# Tuning a minibinder against a CoA-binding protein

Target, a CoA-binding protein from a Gemmatimonadota bacterium: MGEVHHIAVVGLSRNLEKPARRVPSYLAAKGYDVIPVNPNAERLLGRVSSPNLESVKGTIDLVLIFRPDADAGSLIEQAVHHPEKPAIWLQTGIRSVPEVDAARAEGRTVVQDLCIFRVHRALMD

Starting binder, 94 residues: NEEEEFLEEAERELPGVFRVFRREFRRFIRKVFRLAGRDPGVLIFVRQFFRDRIERKAKREGFSRRQFRRVTEIGLRVFRRIRRRARARAAAAQ

Predicted complex (target, then binder):
């Protein structure tokens, strides 16, 4: 497991006021390679947006999920089966206990119901 | 406590070097224990933040590349132990 640098953000928002935009913007400003995944947008954060996780090319170290609980299970399974074998992070308020347990049983790092911005900021100082 | 145990181990392996890092290392380790208690998965960031923090300090203090690697290796062993203990606590809570 290497360092986290390439972050695929599923559900990255166009709305500047939502956490689903503000948190990925923070990560991009910190130098992470933020890869937008949103089928309803052509471009986000100056990047071409991928329609789904499977179509993202290149290295993915972490899949960051801003989709509701109802969508989270399927997205976890997609990340588990992704050839890059990324870690998985479900943002604040997003849980998918059966799928999270299954992913962890396969050795995958999974965080759920926690804000990556707050964790990252705490680790910085 | 576990924090002091880890600091003592690091000081034994590289005493002069680790004395310079002691306060910063202790503060960082406290953050790690707190965050891993909430969700051990957050440890995916801990290694790179520790490396970055130690690299900046080593550059300021003029430490050699070998000294930087040794401090980093000690820290990585510490973080592996924290992760193991966090996993054990999570398993016992189920």
């Amino acid at each position: 497991m290497g360092e986290v640098h390439h972050i695929a953000v599923v559900g990255l928002s166009r709305n500047l006021e939502k956490p689903a935009r503000r948190v990925p913007s923070y990560l991009a400003a910190k130098g992470y390679d933020v890869i937008p995944v949103n089928p309803n947008a052509e471009r986000l954060l100056g990047r071409v947006s991928s329609p789904n996780l499977e179509s993202v090319k290149g290295t993915i170290d972490l899949v960051l999920i801003f989709r509701p609980d109802a969508d989270a299970g399927s997205l976890i399974e997609q990340a588990v089966h992704h050839p890059e074998k990324p870690a998985i992070w479900l943002q604040t308020g997003i849980r998918s206990v059966p799928e999270v347990d299954a992913a962890r049983a396969e050795g995958r790092t999974v965080v759920q119901d926690l804000c990556i911005f707050r964790v990252h900021r705490a680790l910085m100082d | 406590n576990e924090e002091e145990e880890f600091l003592e181990e690091a000081e034994r392996e590289l005493p002069g070097v680790f004395r310079v890092f002691r306060r910063e290392f202790r503060r960082f380790i406290r953050k790690v224990f707190r965050l891993a208690g909430r969700d051990p998965g957050v440890l995916i960031f801990v290694r790179q933040f520790f490396r970055d923090r130690i690299e900046r300090k080593a550059k300021r203090e003029g430490f050699s590349r070998r000294q930087f690697r040794r401090v980093t290796e000690i820290g990585l062993r510490v973080f592996r132990r924290i992760r193991r203990r966090a996993r054990a606590r999570a398993a016992a809570a189920q």

The target site combines a largely nonpolar surface (V4, W89, V111, I116, V119, L123) with charged residues such as E3 and R104. The binder meets it with helices 2 and 3 and their connecting loop. All structures and outcomes here are computed; none is measured.

Each design makes swaps in the working design, the best binder so far. Residues belong to the binder unless marked as the target's.

## Design 1

Is affinity likely to rise or fall with F to L at position 28, R to H at 47 and R to Q at 51?

Result: Likely to fall. Q51 loses the salt bridge to target E3, and L28 only grazes target L123, although H47 settles against target M1. Either loss could be responsible.

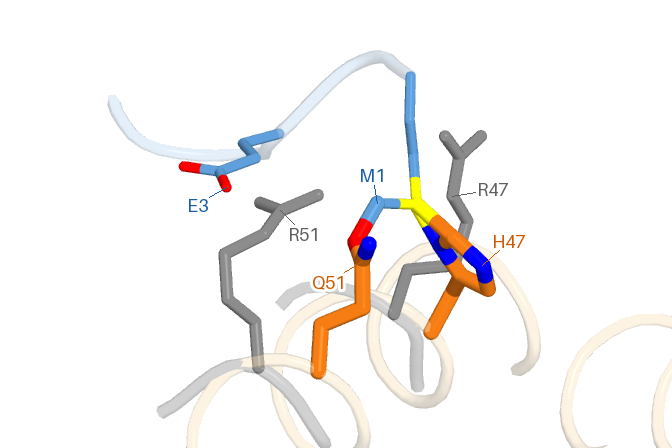
R to H at 47 and R to Q at 51 near target M1 and E3, with old side chains gray, new ones orange and target residues blue. In every panel, a dashed line is a polar contact in that particular model; some don't hold up in repeat predictions, and the text doesn't count them.

## Design 2

Which way would binding move with K to V at position 31, R to V at 38 and Q to Y at 48?

Result: Sharply downward, most likely. K31 and Q48 normally hydrogen-bond to the target backbone at A122 and V4. The variant cannot be placed reliably, leaving the cause uncertain.

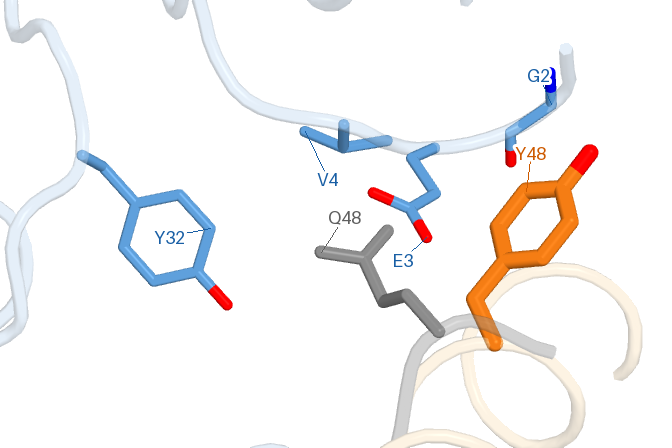
Q to Y at 48, with target G2, E3, V4 and Y32.

## Design 3

Is the binder improved by L to N at position 35?

Result: It appears not; predicted binding worsens. On helix 2, leucine rests against target V119 and L123, whereas asparagine merely brushes target A122. A small polar group probably covers this greasy patch poorly.

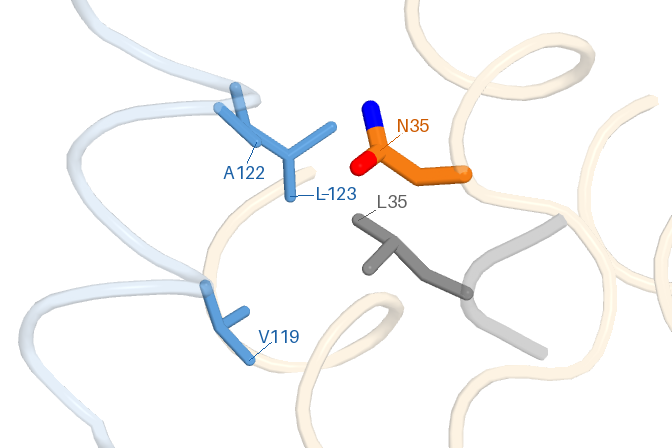
L to N at 35, with target V119, A122 and L123.

## Design 4

Is affinity likely to rise or fall with E to A at position 8, D to N at 39 and D to R at 52?

Result: Likely to rise, and this becomes the working design. In the loop, N39 gives up a salt bridge to target R104, keeps target V111 and the Q112 backbone, and adds target L114. R52 skims target E3, while A8 makes no lasting contact. All three swaps remove negative charge, which may suit the target's acidic residues, but none is tested alone.

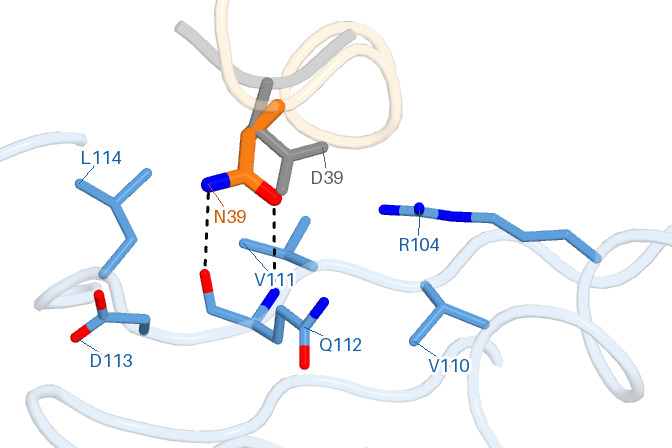
D to N at 39, with target R104, V111, Q112 and L114.

## Design 5

Which way would binding move with E to D at position 11, F to L at 45 and F to A at 49?

Result: Probably nowhere, so the working design stays. On helix 3, L45 keeps target V4, W89 and I116 but loses target Y32 and L62. A49 keeps target L123 but releases target H120 and M124. Position 11 lies outside the interface. A flat outcome can hide opposing effects.

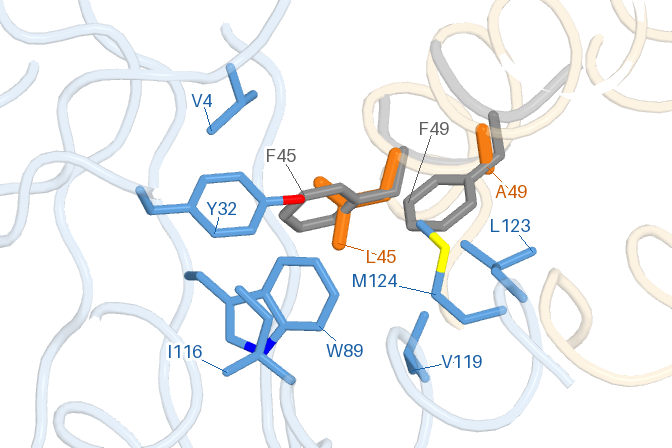
F to L at 45 and F to A at 49, with target V4, W89, I116 and L123.

## Design 6

Is the binder improved by L to E at position 35?

Result: It appears not; predicted binding worsens greatly. Glutamate trades packing against target A122 and L123 for a salt bridge to target R118. As with asparagine, the lost nonpolar contact seems to matter, and the charge pair does not compensate.

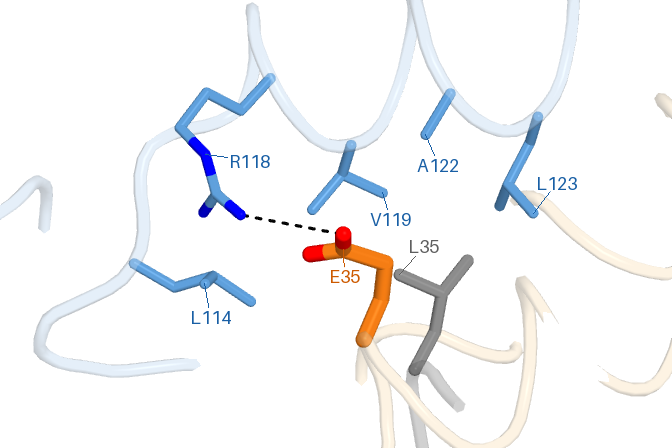
L to E at 35, with target R118, A122 and L123.

## Design 7

Is F to Y at position 45 likely to gain or lose affinity?

Result: Likely to lose a great deal. Tyrosine keeps most of phenylalanine's neighbors and adds a hydrogen bond to target Y32. Burying a hydroxyl among target V4, W89, I116 and V119 may cost more than that bond repays.

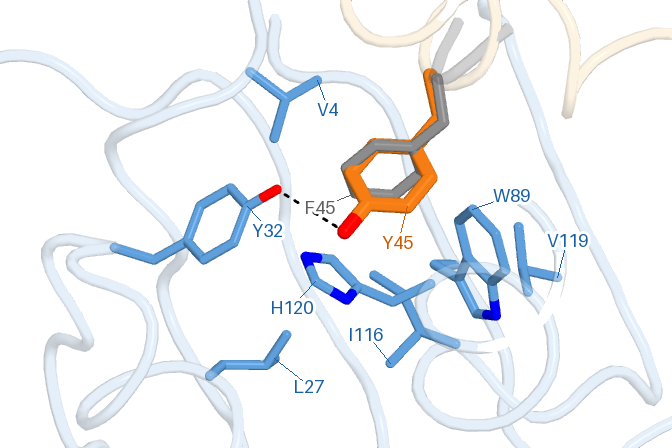
F to Y at 45, with target V4, Y32, W89 and I116.

## Design 8

If the working design acquires only F to L at position 45, which way would binding move?

Result: Upward, most likely, and the swap is kept. Leucine holds target V4, W89 and I116 without reaching target Y32 or L62. This pocket seems to prefer a smaller aliphatic group to either ring. By inference, A49 or D11 cancels the gain in design 5, with the interface residue A49 the likelier cause.

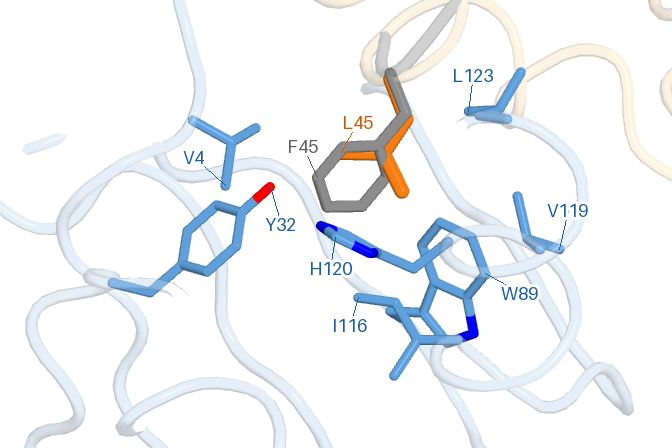
F to L at 45, with target V4, Y32, W89 and I116.

## Design 9

Is the binder improved by K to G at position 31, G to N at 41 and Q to V at 48?

Result: It appears not; predicted binding is far worse, with no dependable arrangement of the complex. As in design 2, K31 and Q48, which bond to the target backbone, are replaced together. Asparagine might also crowd target T109 to V111, which G41 lightly touches.

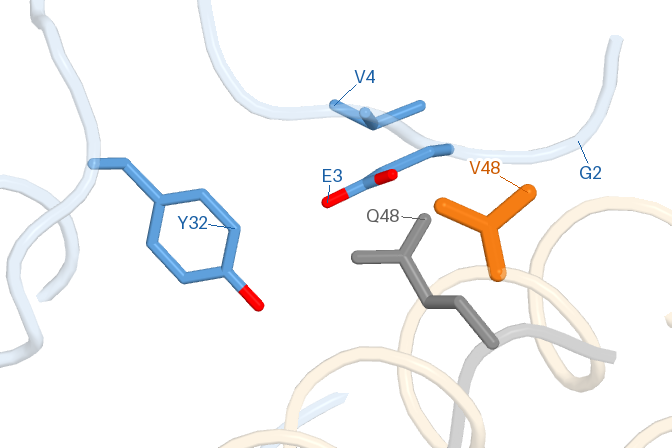
Q to V at 48, with target G2, E3, V4 and Y32.

## Design 10

Is affinity likely to rise or fall with V to M at position 42, F to W at 49 and R to K at 51?

Result: Likely to fall steeply. Beforehand, V42 meets target V111, F49 covers target H120, L123 and M124, and R51 pairs with target E3. Extra bulk may unseat helix 3, but the modelled complex is too uncertain to tell.

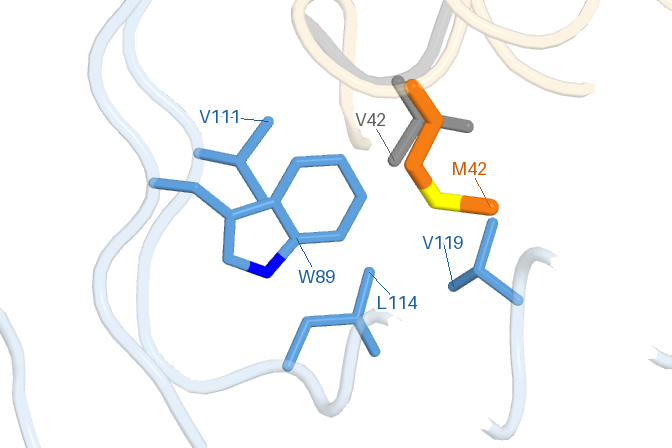
V to M at 42, with target W89, V111, L114 and V119.

## Design 11

Which way would binding move with R to F at position 27, L to F at 35 and F to A at 49?

Result: Upward, most likely, and all three carry forward. F27 reaches target L123 and D125, where arginine has no stable contact. F35 spans target L114, V119 and A122, compared with leucine's A122 and L123. A49 again retains only target L123. Broader nonpolar coverage by helix 2 plausibly outweighs that trimming, though no single swap can take the credit.

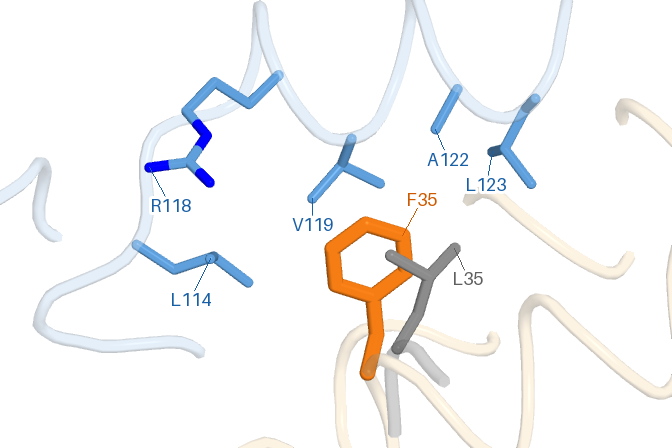
L to F at 35, with target L114, V119, A122 and L123.

## Design 12

Is the binder improved by F to W at position 28, R to S at 38 and V to M at 42?

Result: It appears not; predicted binding drops sharply. S38 loses the salt bridge to target D113. W28 still meets target L123 and M42 adds target L114, but F27 comes away from the target. Both designs containing M42 fare badly, yet neither isolates it.

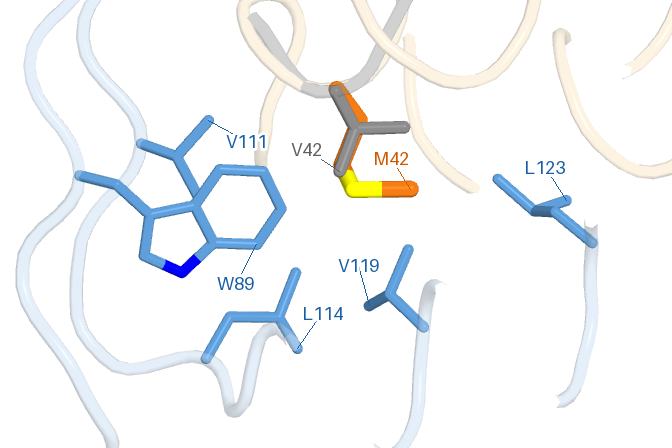
V to M at 42, with target W89, L114 and V119.

## Design 13

Is A to N at position 49 likely to gain or lose affinity?

Result: Likely to lose it. Asparagine adds a hydrogen bond to the backbone of target L123, but F28, K31 and F35 lose packing against target L123, A122 and V119, respectively. Accommodating the polar group may disturb helix 2.

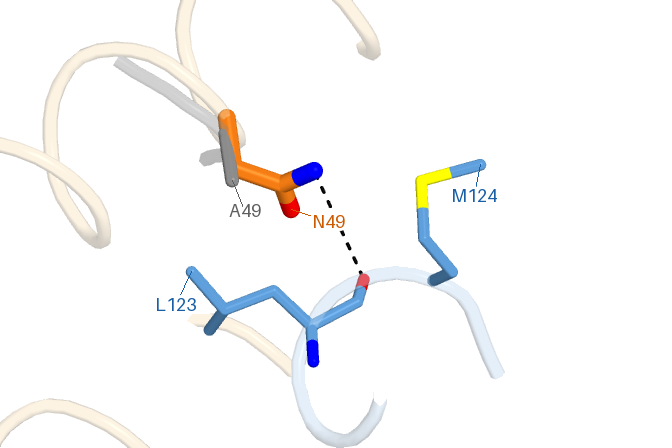
A to N at 49, with target L123 and M124.

## Design 14

Which way would binding move with F to Y at position 28, E to R at 73 and R to A at 87?

Result: Probably nowhere, and the swaps are dropped. Y28 stays against target L123 and adds a hydrogen bond to its backbone, without evident benefit. Positions 73 and 87, on helix 4, do not engage the target.

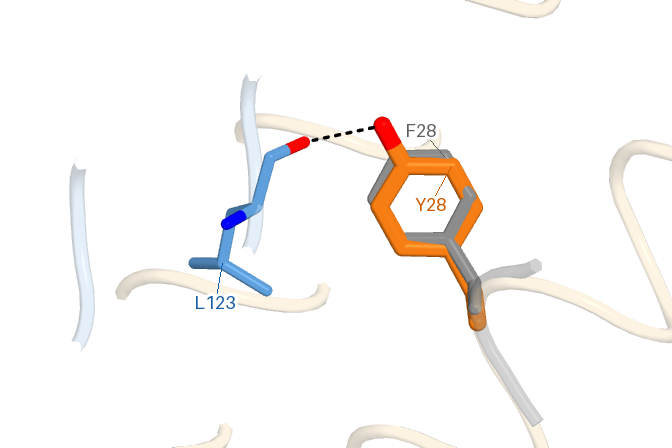
F to Y at 28, with target L123.

## Design 15

Is the binder improved by V to L at position 78?

Result: It appears not; predicted binding is about the same, and valine stays. Neither residue makes lasting target contact from helix 4, which probably explains the indifference.

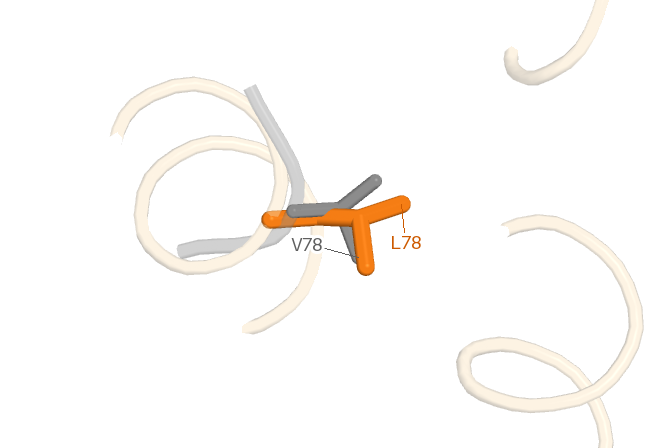
V to L at 78, with no target residue near enough to draw.

## Design 16

Is affinity likely to rise or fall with N to S at position 1, F to Y at 28 and E to R at 55?

Result: Likely neither, so the working design stands. Y28 again bonds to the backbone of target L123, R55 grazes target E3, and S1 stays clear. R38 loses its salt bridge to target D113, suggesting that pairing is dispensable.

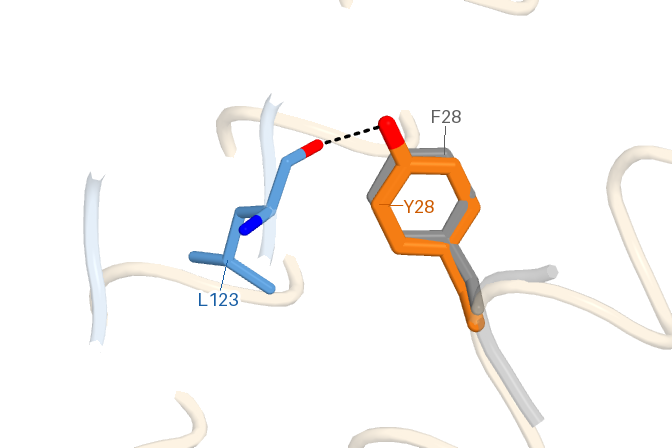
F to Y at 28, beside target L123.

## Design 17

If the working design acquires L to F at position 76, which way would binding move?

Result: Probably nowhere, and the swap is not kept. Leucine makes no sustained contact, and the ring only brushes target M1, apparently too lightly to matter.

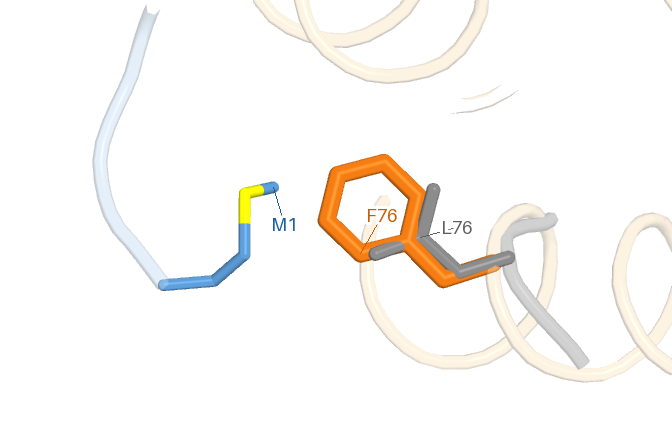
L to F at 76, with target M1.

## What this target wants

The best binder is design 11: NEEEEFLAEAERELPGVFRVFRREFRFFIRKVFRFAGRNPGVLILVRQAFRRRIERKAKREGFSRRQFRRVTEIGLRVFRRIRRRARARAAAAQ

It carries the swaps from designs 4, 8 and 11 and is predicted to bind far better than the start.

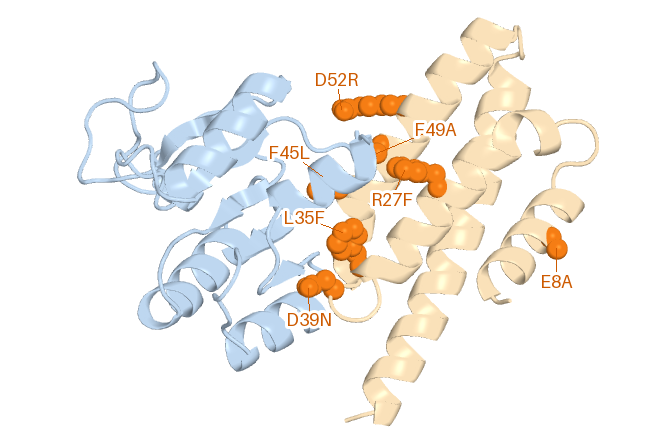
The final complex, target pale blue and binder pale orange, with side chains that differ from the start as orange spheres.

The predictions favor well-fitted nonpolar side chains, most clearly at positions 35 and 45. Position 35 suits leucine or phenylalanine near target V119 and A122. Position 45 does best with leucine against target V4, W89 and I116. F27, F28, V46 and A49 surround target L123, while V42 meets target W89 and V119.

Around this core, the favored design keeps K31 against target A122, bonds N39 and Q48 to the target backbone, and pairs R51 and R52 with target E3. Support for these comes only from combined swaps.

The predictions disfavor asparagine or glutamate at 35, tyrosine at 45, asparagine at 49 and, less certainly, extra bulk at 42. A new hydrogen bond or salt bridge does not appear to repay disturbed packing, and the helix 4 swaps tried offer no predicted gain.